# Side-chain requirements for a nanobody against MoaE

A protein surface made largely of loops poses a mixed chemical problem. Its exposed backbone groups need hydrogen-bond partners once water is displaced, while the nonpolar side chains between them need a close fit. The site considered here is such a surface on molybdenum cofactor biosynthesis protein MoaE from Methanococcales, and the binder is a 118-residue nanobody.

Target sequence: MKVYSNYQEFKDTVERLIDKYKGEMGCYVSITGYVRNYDIVDGKKVPSEGIVVNDMSKEIENILEDALERFDIIDVVVYHNIGCLKVGDIITSIYVFARHRKEAFLACQYIIDEIKKYH

Starting binder: EVQLVESGGGLVQPGGSLTLSCAASGSTSTIAGMAWYRQAPGKKRELVAGITVQGIPGYMDSVKGRFTISRDNAKNSVYLQMNSLRAEDTAVYYCAADTGFIGRFSYWGQGTLVTVSS

Backbone model:
Amino acid sequence: MKVYSNYQEFKDTVERLIDKYKGEMGCYVSITGYVRNYDIVDGKKVPSEGIVVNDMSKEIENILEDALERFDIIDVVVYHNIGCLKVGDIITSIYVFARHRKEAFLACQYIIDEIKKYH
Amino acid sequence: EVQLVESGGGLVQPGGSLTLSCAASGSTSTIAGMAWYRQAPGKKRELVAGITVQGIPGYMDSVKGRFTISRDNAKNSVYLQMNSLRAEDTAVYYCAADTGFIGRFSYWGQGTLVTVSS
């Protein structure tokens, strides 16, 4: 399982994978997105008071499978928060485990870009 | 283009109930998440309740247990059942819709006024 909708399960998995890949991995790259209290509309900041995040678990699973085929990475896991989110909540968190940093960054960027196509 | 029209607002006594409706028209097949926001005089607009395209509801703490959001995709409509209304629920209520699975609401209704007063 690589896509988690429970944050504690996700965190526990990240810790387990860090230990599992000790010795093999040269790095991991992570990014965590949060609900902001503003949006950018036509280059201007406007207030934002929360969002609704639809279930994209299957789409994200497909994106991760593609990333594992495209990039020389060891593993990847994603937290996907679903439902009504308030300011400060985590929307998504991605961890990419790799032997070398270049592939870790490229895969992480690819995954973010593919997820954002659903925005 | 999507257009949203709210209805069902009015004057109600504390402890009373109201049902708000929001009907969508236009390019409605593109709608994903829908939500209700409210804005009291002198306050910022705040999220009240949201519902995913899959029908998963969510609520802010101030309304949890009292409000129920639902949607009828065949009618392109979202509803807010408001029970146990309080004076602090007095606000203009706005329907909002988004066409992405993660993002910001792009479409907004004109609002419907709910007044909770003895």
């Amino acid at each position: 399982m690589k896509v988690y909708s429970n944050y504690q399960e996700f965190k526990d998995t990240v810790e387990r994978l860090i230990d599992k890949y000790k010795g093999e991995m040269g790095c991991y790259v992570s990014i965590t997105g949060y609900v902001r209290n503003y949006d950018i509309v036509d280059g201007k900041k406007v207030p934002s008071e929360g969002i609704v995040v639809n279930d994209m678990s299957k789409e994200i699973e497909n994106i991760l499978e593609d990333a594992l085929e495209r990039f020389d990475i060891i593993d990847v896991v994603v937290y996907h928060n679903i439902g009504c989110l308030k300011v400060g909540d985590i929307i998504t968190s991605i961890y990419v485990f790799a032997r070398h940093r270049k592939e870790a960054f490229l895969a992480c960027q690819y995954i973010i870009d593919e997820i954002k196509k659903y925005h | 283009e999507v257009q949203l029209v709210e209805s069902g607002g009015g004057l109600v006594q504390p402890g009373g109930s109201l049902t708000l409706s929001c009907a969508a028209s236009g390019s409605t097949s593109t709608i994903a998440g829908m939500a209700w926001y409210r804005q009291a005089p002198g306050k910022k607009r705040e999220l009240v309740a949201g519902i995913t395209v899959q029908g998963i509801p969510g609520y802010m703490d101030s309304v949890k247990g009292r409000f129920t959001i639902s949607r009828d995709n065949a009618k392109n409509s979202v509803y807010l059942q408001m029970n146990s209304l309080r004076a602090e629920d007095t606000a203009v209520y706005y329907c909002a819709a988004d066409t992405g699975f993660i993002g910001r609401f792009s479409y907004w209704g004109q609002g419907t006024l709910v007044t909770v007063s003895s």

Numbering runs sequentially along each chain and follows no antibody scheme. All structures and binding outcomes are computed predictions, not laboratory measurements.

Initially, the binder's CDR2 and CDR3 loops meet around target Asn54, while its framework reaches target Gly50, Cys84 and Lys86. Each candidate is built from the running best and compared with it.

## The surface around target Asn54 and Cys84

With G58T, G100R and F101Y, predicted association with the target improves greatly. Binder Gly58 only grazes target Cys84, whereas Thr58 rests against it and hydrogen-bonds to its backbone. Binder Phe105 now reaches that cysteine too. In CDR3, Arg100 loses glycine's backbone bond to target Asn54, and Tyr101 keeps target Asn54 and Met56 but lets go of Tyr118. Framework contacts with target Gly50 and Lys86 also disappear. Closer engagement of the cysteine plausibly outweighs these losses, although no change is isolated. All three are carried forward.

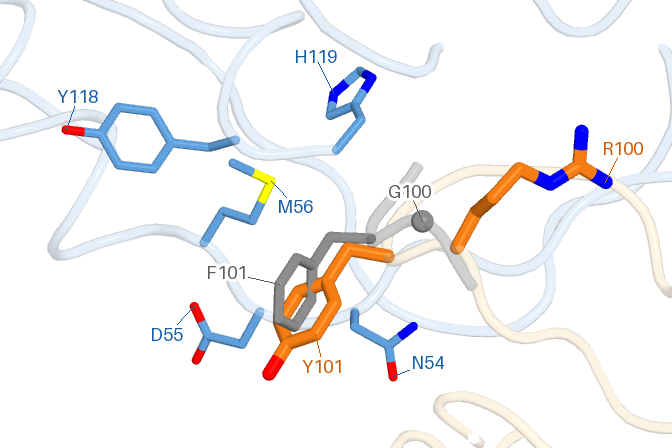
F101Y and G100R near target Asn54, Met56 and Tyr118, with old side chains gray, new ones orange and target residues blue. These views use one predicted model apiece and draw its polar contacts as dashes; a bond that most other predictions lack is treated as absent in the text.

Computationally, the binder carrying Q54R and D98M binds far less favorably than the running best. Binder Gln54 in CDR2 hydrogen-bonds to the backbone of target Asp55, while Asp98 in CDR3 has no consistent partner. The candidate cannot be placed reliably, so there is no evidence that arginine pairs with the target aspartate.

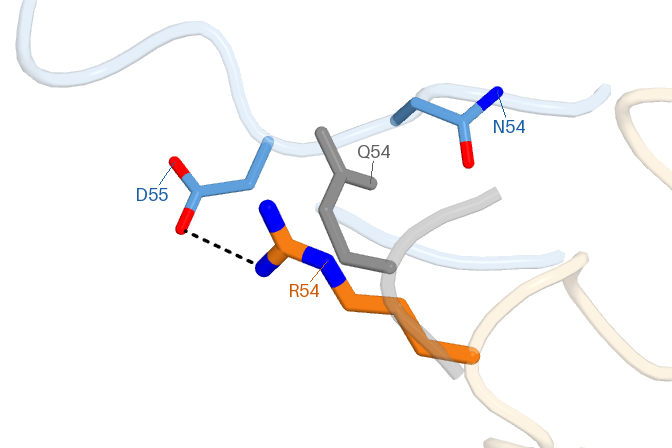
Q54R beside target Asn54 and Asp55.

The predicted verdict on T52S and I102F is sharply reduced binding. In the running best, binder Thr52 lies against target Asn54, and binder Ile102 against target Val53, Met56 and His119. Removing a methyl group from one and putting a rigid ring on the other may spoil the fit, but no dependable complex emerges to show how.

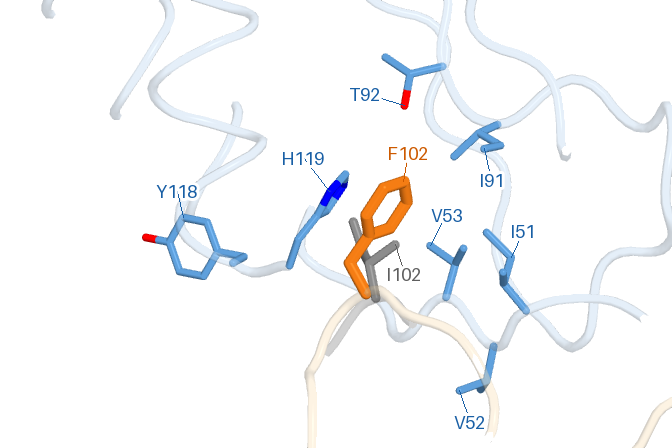
I102F among target Val53, Ile91, Tyr118 and His119.

For A32N with G103F, the modelled result is a regression from the running best. Asn32 in CDR1 forms hydrogen bonds to target Val52 and Asn54 that alanine lacks. Binder Phe103 touches target His119 but gives up glycine's main-chain bond to target Val52. The binder shifts, and its Tyr101 loses backbone pairing with target Asn54, suggesting that the new contacts do not repay the disturbed CDR3 alignment.

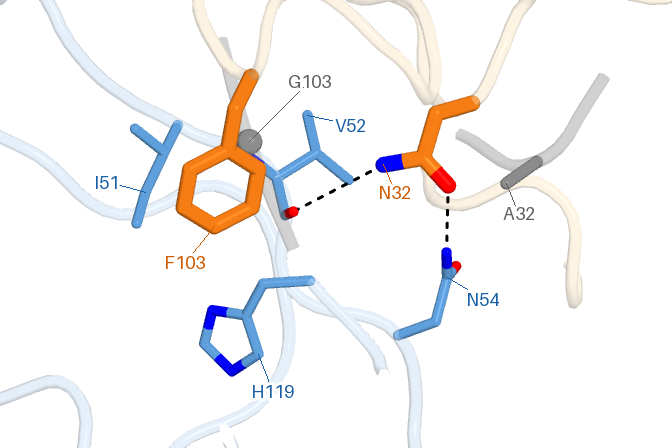
G103F and A32N with target Val52, Asn54 and His119.

Combining A32T and V53N produces looser predicted binding. Binder Thr32 gains a hydrogen bond to target Asn54, and binder Asn53 keeps valine's contacts with that residue. Framework Tyr37 also gains a bond to the backbone of target Glu49. These contacts do not explain the decline, though the cost of stripping water from added polar groups may contribute.

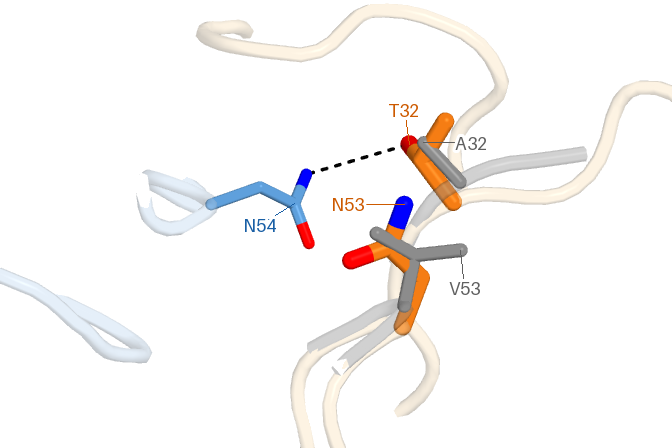
V53N and A32T around target Asn54.

A candidate with T52I and R104Q is expected to fall far behind the running best. Isoleucine replaces binder Thr52's hydroxyl with nonpolar bulk beside target Asn54. Glutamine removes the charge that lets binder Arg104 form a salt bridge with target Asp39. Either could be costly, and the new binding geometry is uncertain.

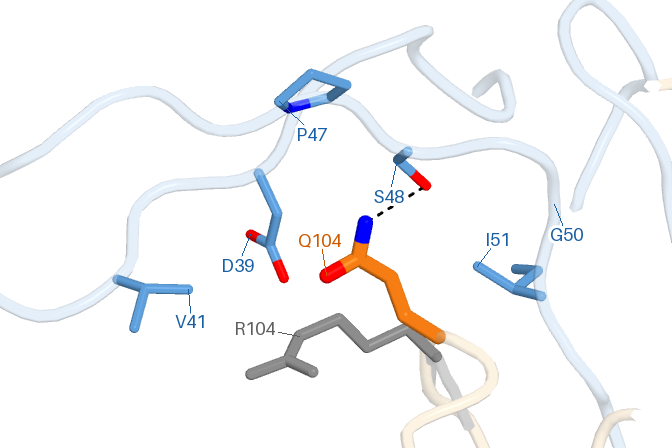
R104Q near target Asp39 and Val41.

With V53I and Q54E, modelled association deteriorates. Binder Ile53 preserves the contacts with target Asn54, which binder Glu54 now also touches while still bonding to the backbone of target Asp55. No lost contact accounts for the result, but placing a carboxylate beside an aspartate may introduce repulsion.

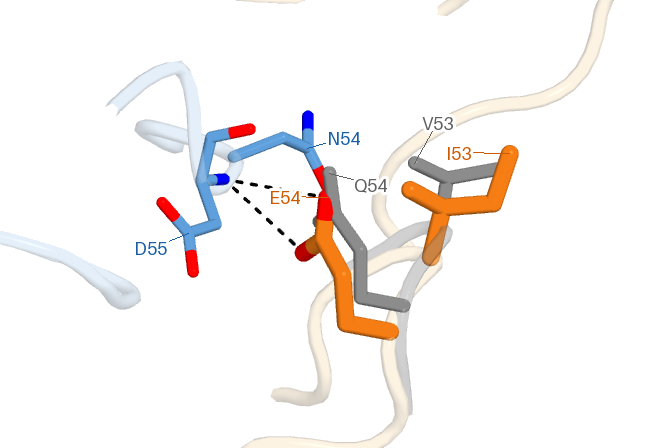
Q54E and V53I beside target Asn54 and Asp55.

Computationally, T52Q with G103W compares very unfavorably with the running best. Both enlarge small binder residues at the interface: Thr52 against target Asn54, and Gly103 in backbone pairing with target Val52. Crowding is a reasonable inference, although no trustworthy pose is available to confirm it.

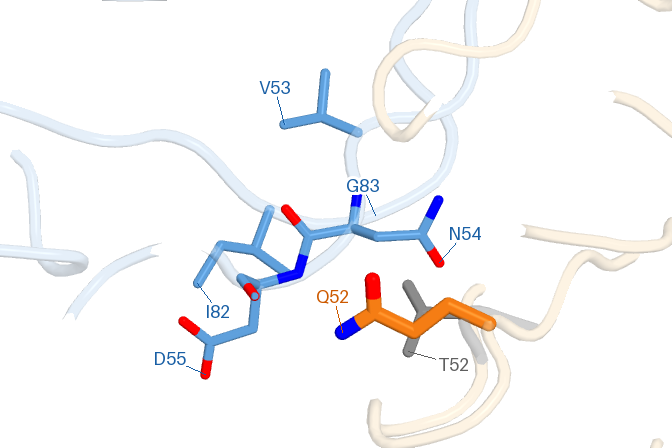
T52Q laid onto the earlier design's pose, near target Asn54, Ile82 and Gly83.

## CDR3 and target Val52, Met56 and Tyr118

The predicted verdict on I102M and F105W is improved binding. Binder Met102 retains target Val53 and His119 and exchanges Met56 for Ile51 and Ile91, a reach that suits its flexible nonpolar chain. Binder Trp105 covers target Val52 and Cys84 as phenylalanine does, but with a larger ring. Hydrogen bonds also appear from binder Tyr37 to target Glu49 and from the binder's Arg100 backbone to target Asn54. Better nonpolar coverage may explain the gain, and both changes are carried forward.

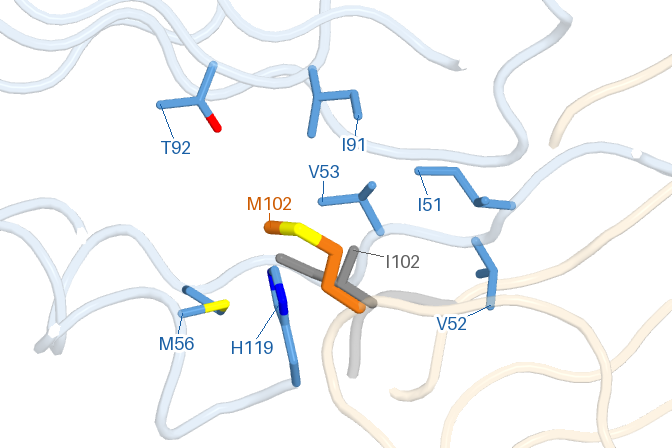
I102M among target Ile51, Val53, Met56, Ile91 and His119.

For T58S with Y101E, the computed result is a large regression, with no reliable placement. Serine keeps binder Thr58's hydroxyl but lacks its methyl near target Cys84. Binder Tyr101, which in the new running best lies against target Met56 and Tyr118, gives way to a charge that probably suits those neighbors poorly.

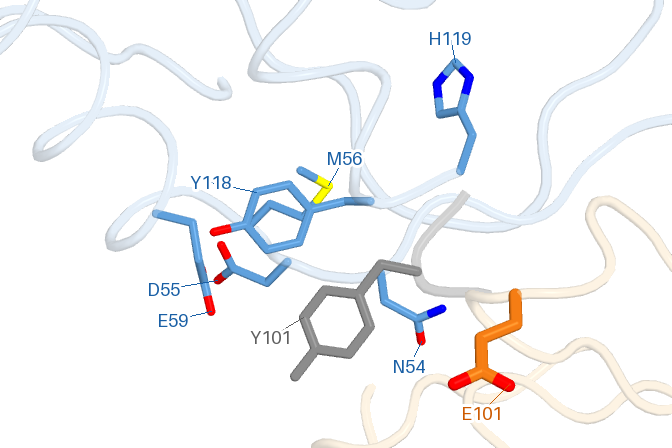
Y101E laid onto the earlier design's pose, near target Met56, Glu59 and Tyr118.

Pairing D98A with Y101E produces looser predicted binding. Binder Ala98 sits closer against target Val52 than aspartate does. Binder Glu101, however, has no lasting contact, losing both tyrosine's packing and its backbone bonds to target Asn54 and Tyr118. This suggests that even main-chain bonds depend on a side chain the surroundings can accommodate.

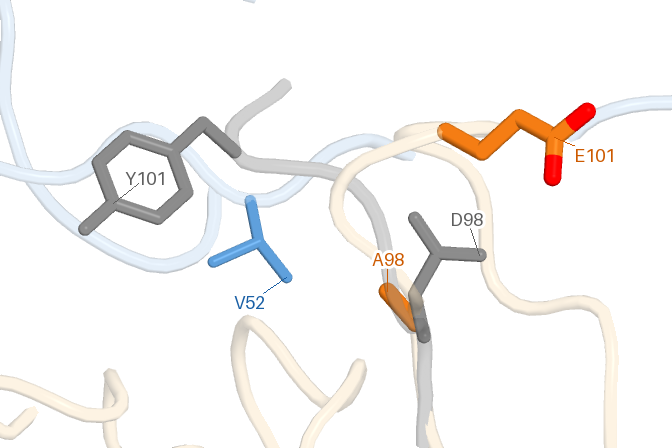
Y101E and D98A with target Val52, the old binder laid onto the new pose.

A candidate with M34V and Y101V is expected to trail the running best by a wide margin. Position 34 in CDR1 goes from no stable contact to merely brushing target Cys84. Binder Val101 holds target Asn54 and Met56 but loses Tyr118, perhaps because it is too short. Binder Arg100 also disengages from target Asn54 and His119.

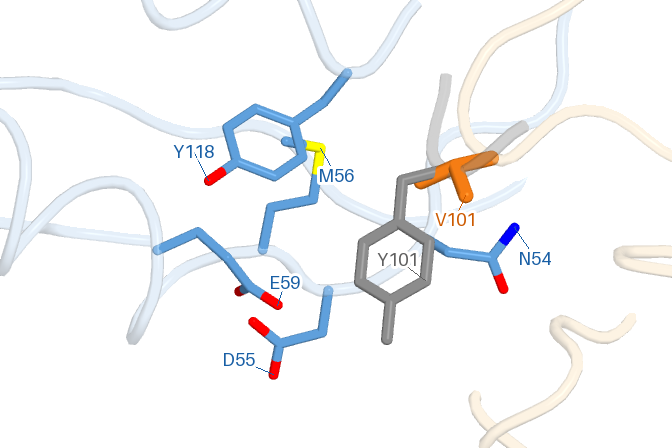
Y101V near target Asn54, Met56 and Tyr118.

With Y101F and R104L, predicted association deteriorates severely, and the binder's position is unresolved. Phenylalanine removes only the hydroxyl of binder Tyr101. Leucine replaces binder Arg104, which lies along target Asp39 and Val41. Losing a positive charge near the aspartate is a plausible cause, but the changes cannot be separated.

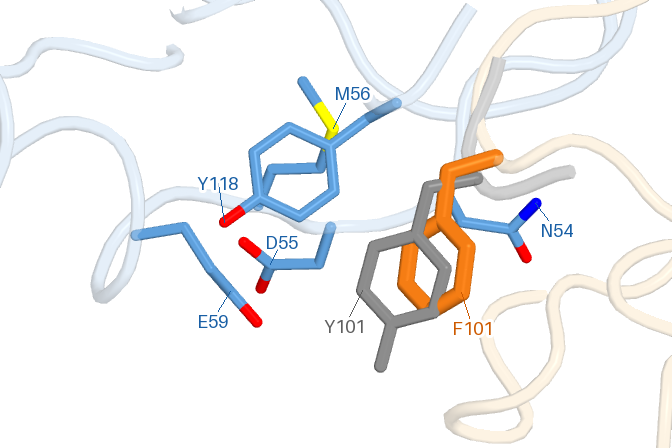
Y101F near target Met56, Glu59 and Tyr118.

Computationally, the binder carrying Y101Q and M102I binds more favorably than the running best. Binder Gln101 preserves tyrosine's backbone bonds to target Asn54 and Tyr118 and its packing on Met56 and Tyr118, so these contacts need no aromatic ring. Binder Ile102 gives up target Ile51 and Ile91, keeps Val53 and His119, and adds a main-chain bond to Tyr118. That pairing may be worth more than methionine's reach. Both changes are carried forward.

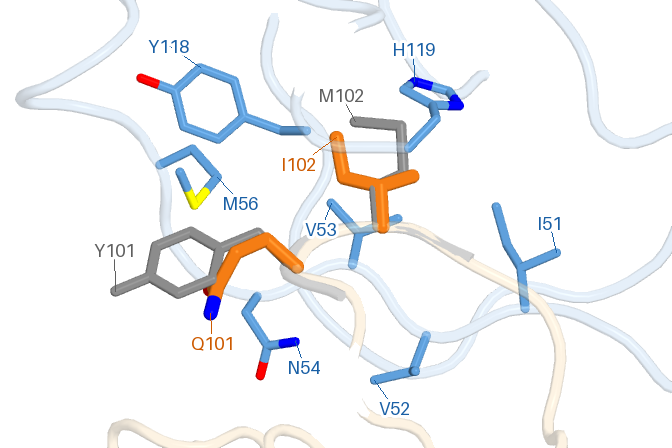
Y101Q and M102I with target Val53, Asn54, Met56, Tyr118 and His119.

The modelled verdict on Q101E and I102G is greatly reduced binding. Neither new residue stays in contact, so this CDR3 segment loses its hold on target Val53, Asn54, Met56, Tyr118 and His119. An added charge beside a deleted hydrophobic side chain probably favors release. New bonds from binder Ala32 and Thr52 to target Asn54 do not compensate.

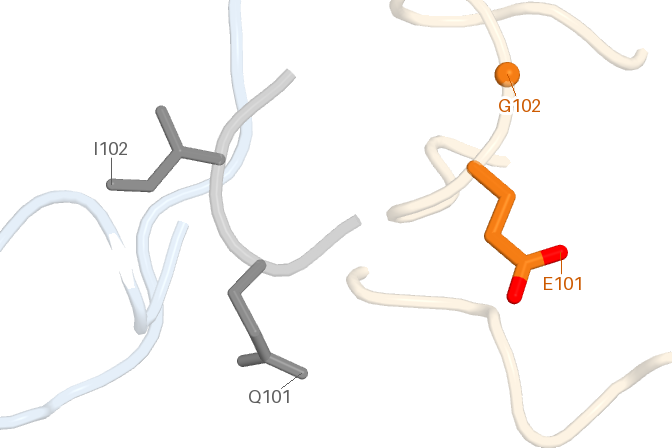
Q101E and I102G, the old binder laid onto the new pose.

For G33N, D98I and Q101I, the prediction is a steep regression. Binder Gly33 and Asp98 only skim target Val52, and there may be little room for bulkier replacements. Isoleucine puts a branch next to the backbone where binder Gln101 pairs with target Asn54 and Tyr118. Without a credible complex, these explanations remain tentative.

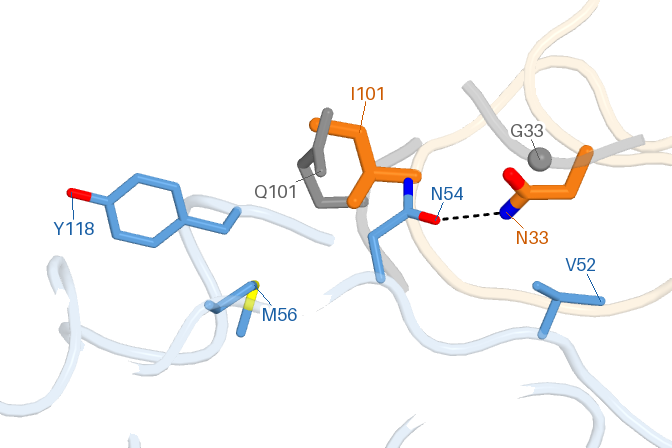
Q101I and G33N near target Val52, Asn54, Met56 and Tyr118.

Together, Q54H and Q101V produce much looser predicted binding. Binder His54 loses glutamine's hydrogen bond and packing at target Asp55. Binder Val101 again retains target Asn54 and Met56 without Tyr118. Both losses may matter, and added packing on target Gly83 and Ile51 does not offset them.

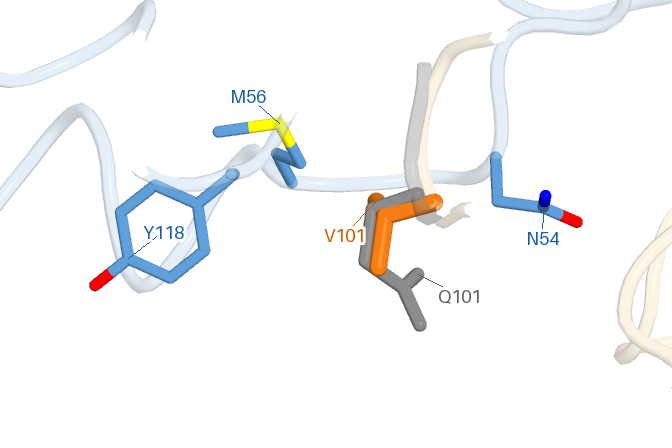
Q101V beside target Asn54, Met56 and Tyr118.

## The flanks at target Cys84 and His119

A candidate with I51W and T58Q is expected to come out far behind the running best. Binder Ile51 is at the fringe of target Cys84, while binder Thr58 bonds to that residue's backbone. Tryptophan may distort CDR2, and glutamine may be too long to reproduce the bond, but the candidate's orientation is too uncertain to tell.

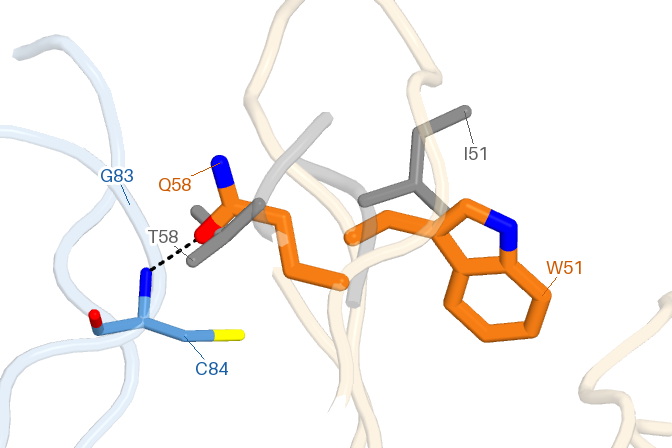
T58Q and I51W beside target Gly83 and Cys84.

With T58Y and I102L, computed association deteriorates greatly, and no well-defined complex results. Tyrosine carries its hydroxyl much farther out than binder Thr58 does, possibly overshooting target Cys84. Leucine moves the branch point of binder Ile102, which could alter the fit against target Val53 and His119.

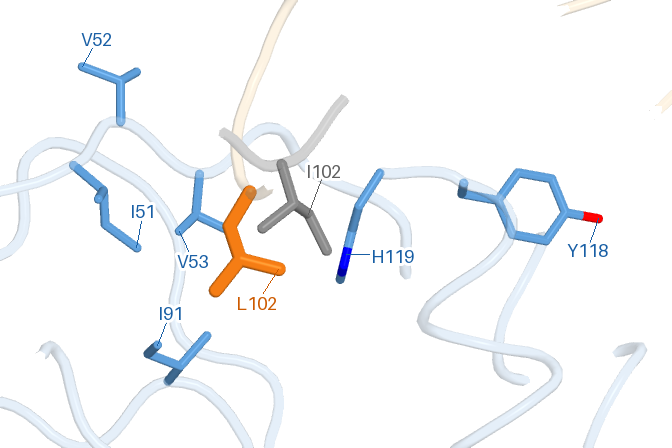
I102L among target Val53, Tyr118 and His119.

## The interface as a whole

The best design is the candidate produced by Y101Q and M102I. It differs from the start by G58T, G100R, F101Q and F105W, with position 102 back at isoleucine. Its predicted binding is far better than that of the start, and its interface is modelled with confidence.

Final binder: EVQLVESGGGLVQPGGSLTLSCAASGSTSTIAGMAWYRQAPGKKRELVAGITVQGIPTYMDSVKGRFTISRDNAKNSVYLQMNSLRAEDTAVYYCAADTRQIGRWSYWGQGTLVTVSS

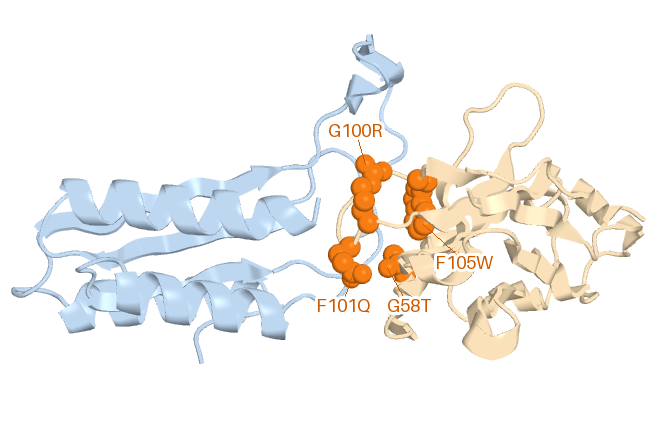
The final complex, with the target pale blue, the binder pale orange and side chains that differ from the start as orange spheres.

The predictions favor a binder whose CDR3 backbone pairs with the target backbone at Val52, Asn54 and Tyr118. Because changes always come in groups, preferences at single positions are inferences. Binder position 101 suits an uncharged side chain able to span target Met56 and Tyr118, such as glutamine or tyrosine. Position 102 suits isoleucine or methionine against target Val53 and His119, followed by glycine at 103. Binder Arg104 lies beside target Asp39, and a large aromatic at 105 covers target Val52 and Cys84.

In CDR2, the predictions favor Thr52 and Val53 against target Asn54, neutral Gln54 at target Asp55, and the short, hydroxyl-bearing Thr58 at target Cys84. Framework Tyr37, Arg45 and Trp108 complete the site around target Glu49, with the arginine forming a salt bridge.

They disfavor candidates with glutamate or a β-branched residue at binder position 101, bulk at 103, loss of the charge at 104, or the tested replacements for Thr52, Gln54 and Thr58. Extra side-chain hydrogen bonds to target Asn54 bring no evident predicted benefit, and the favored designs combine close nonpolar packing with intact backbone pairing at that residue.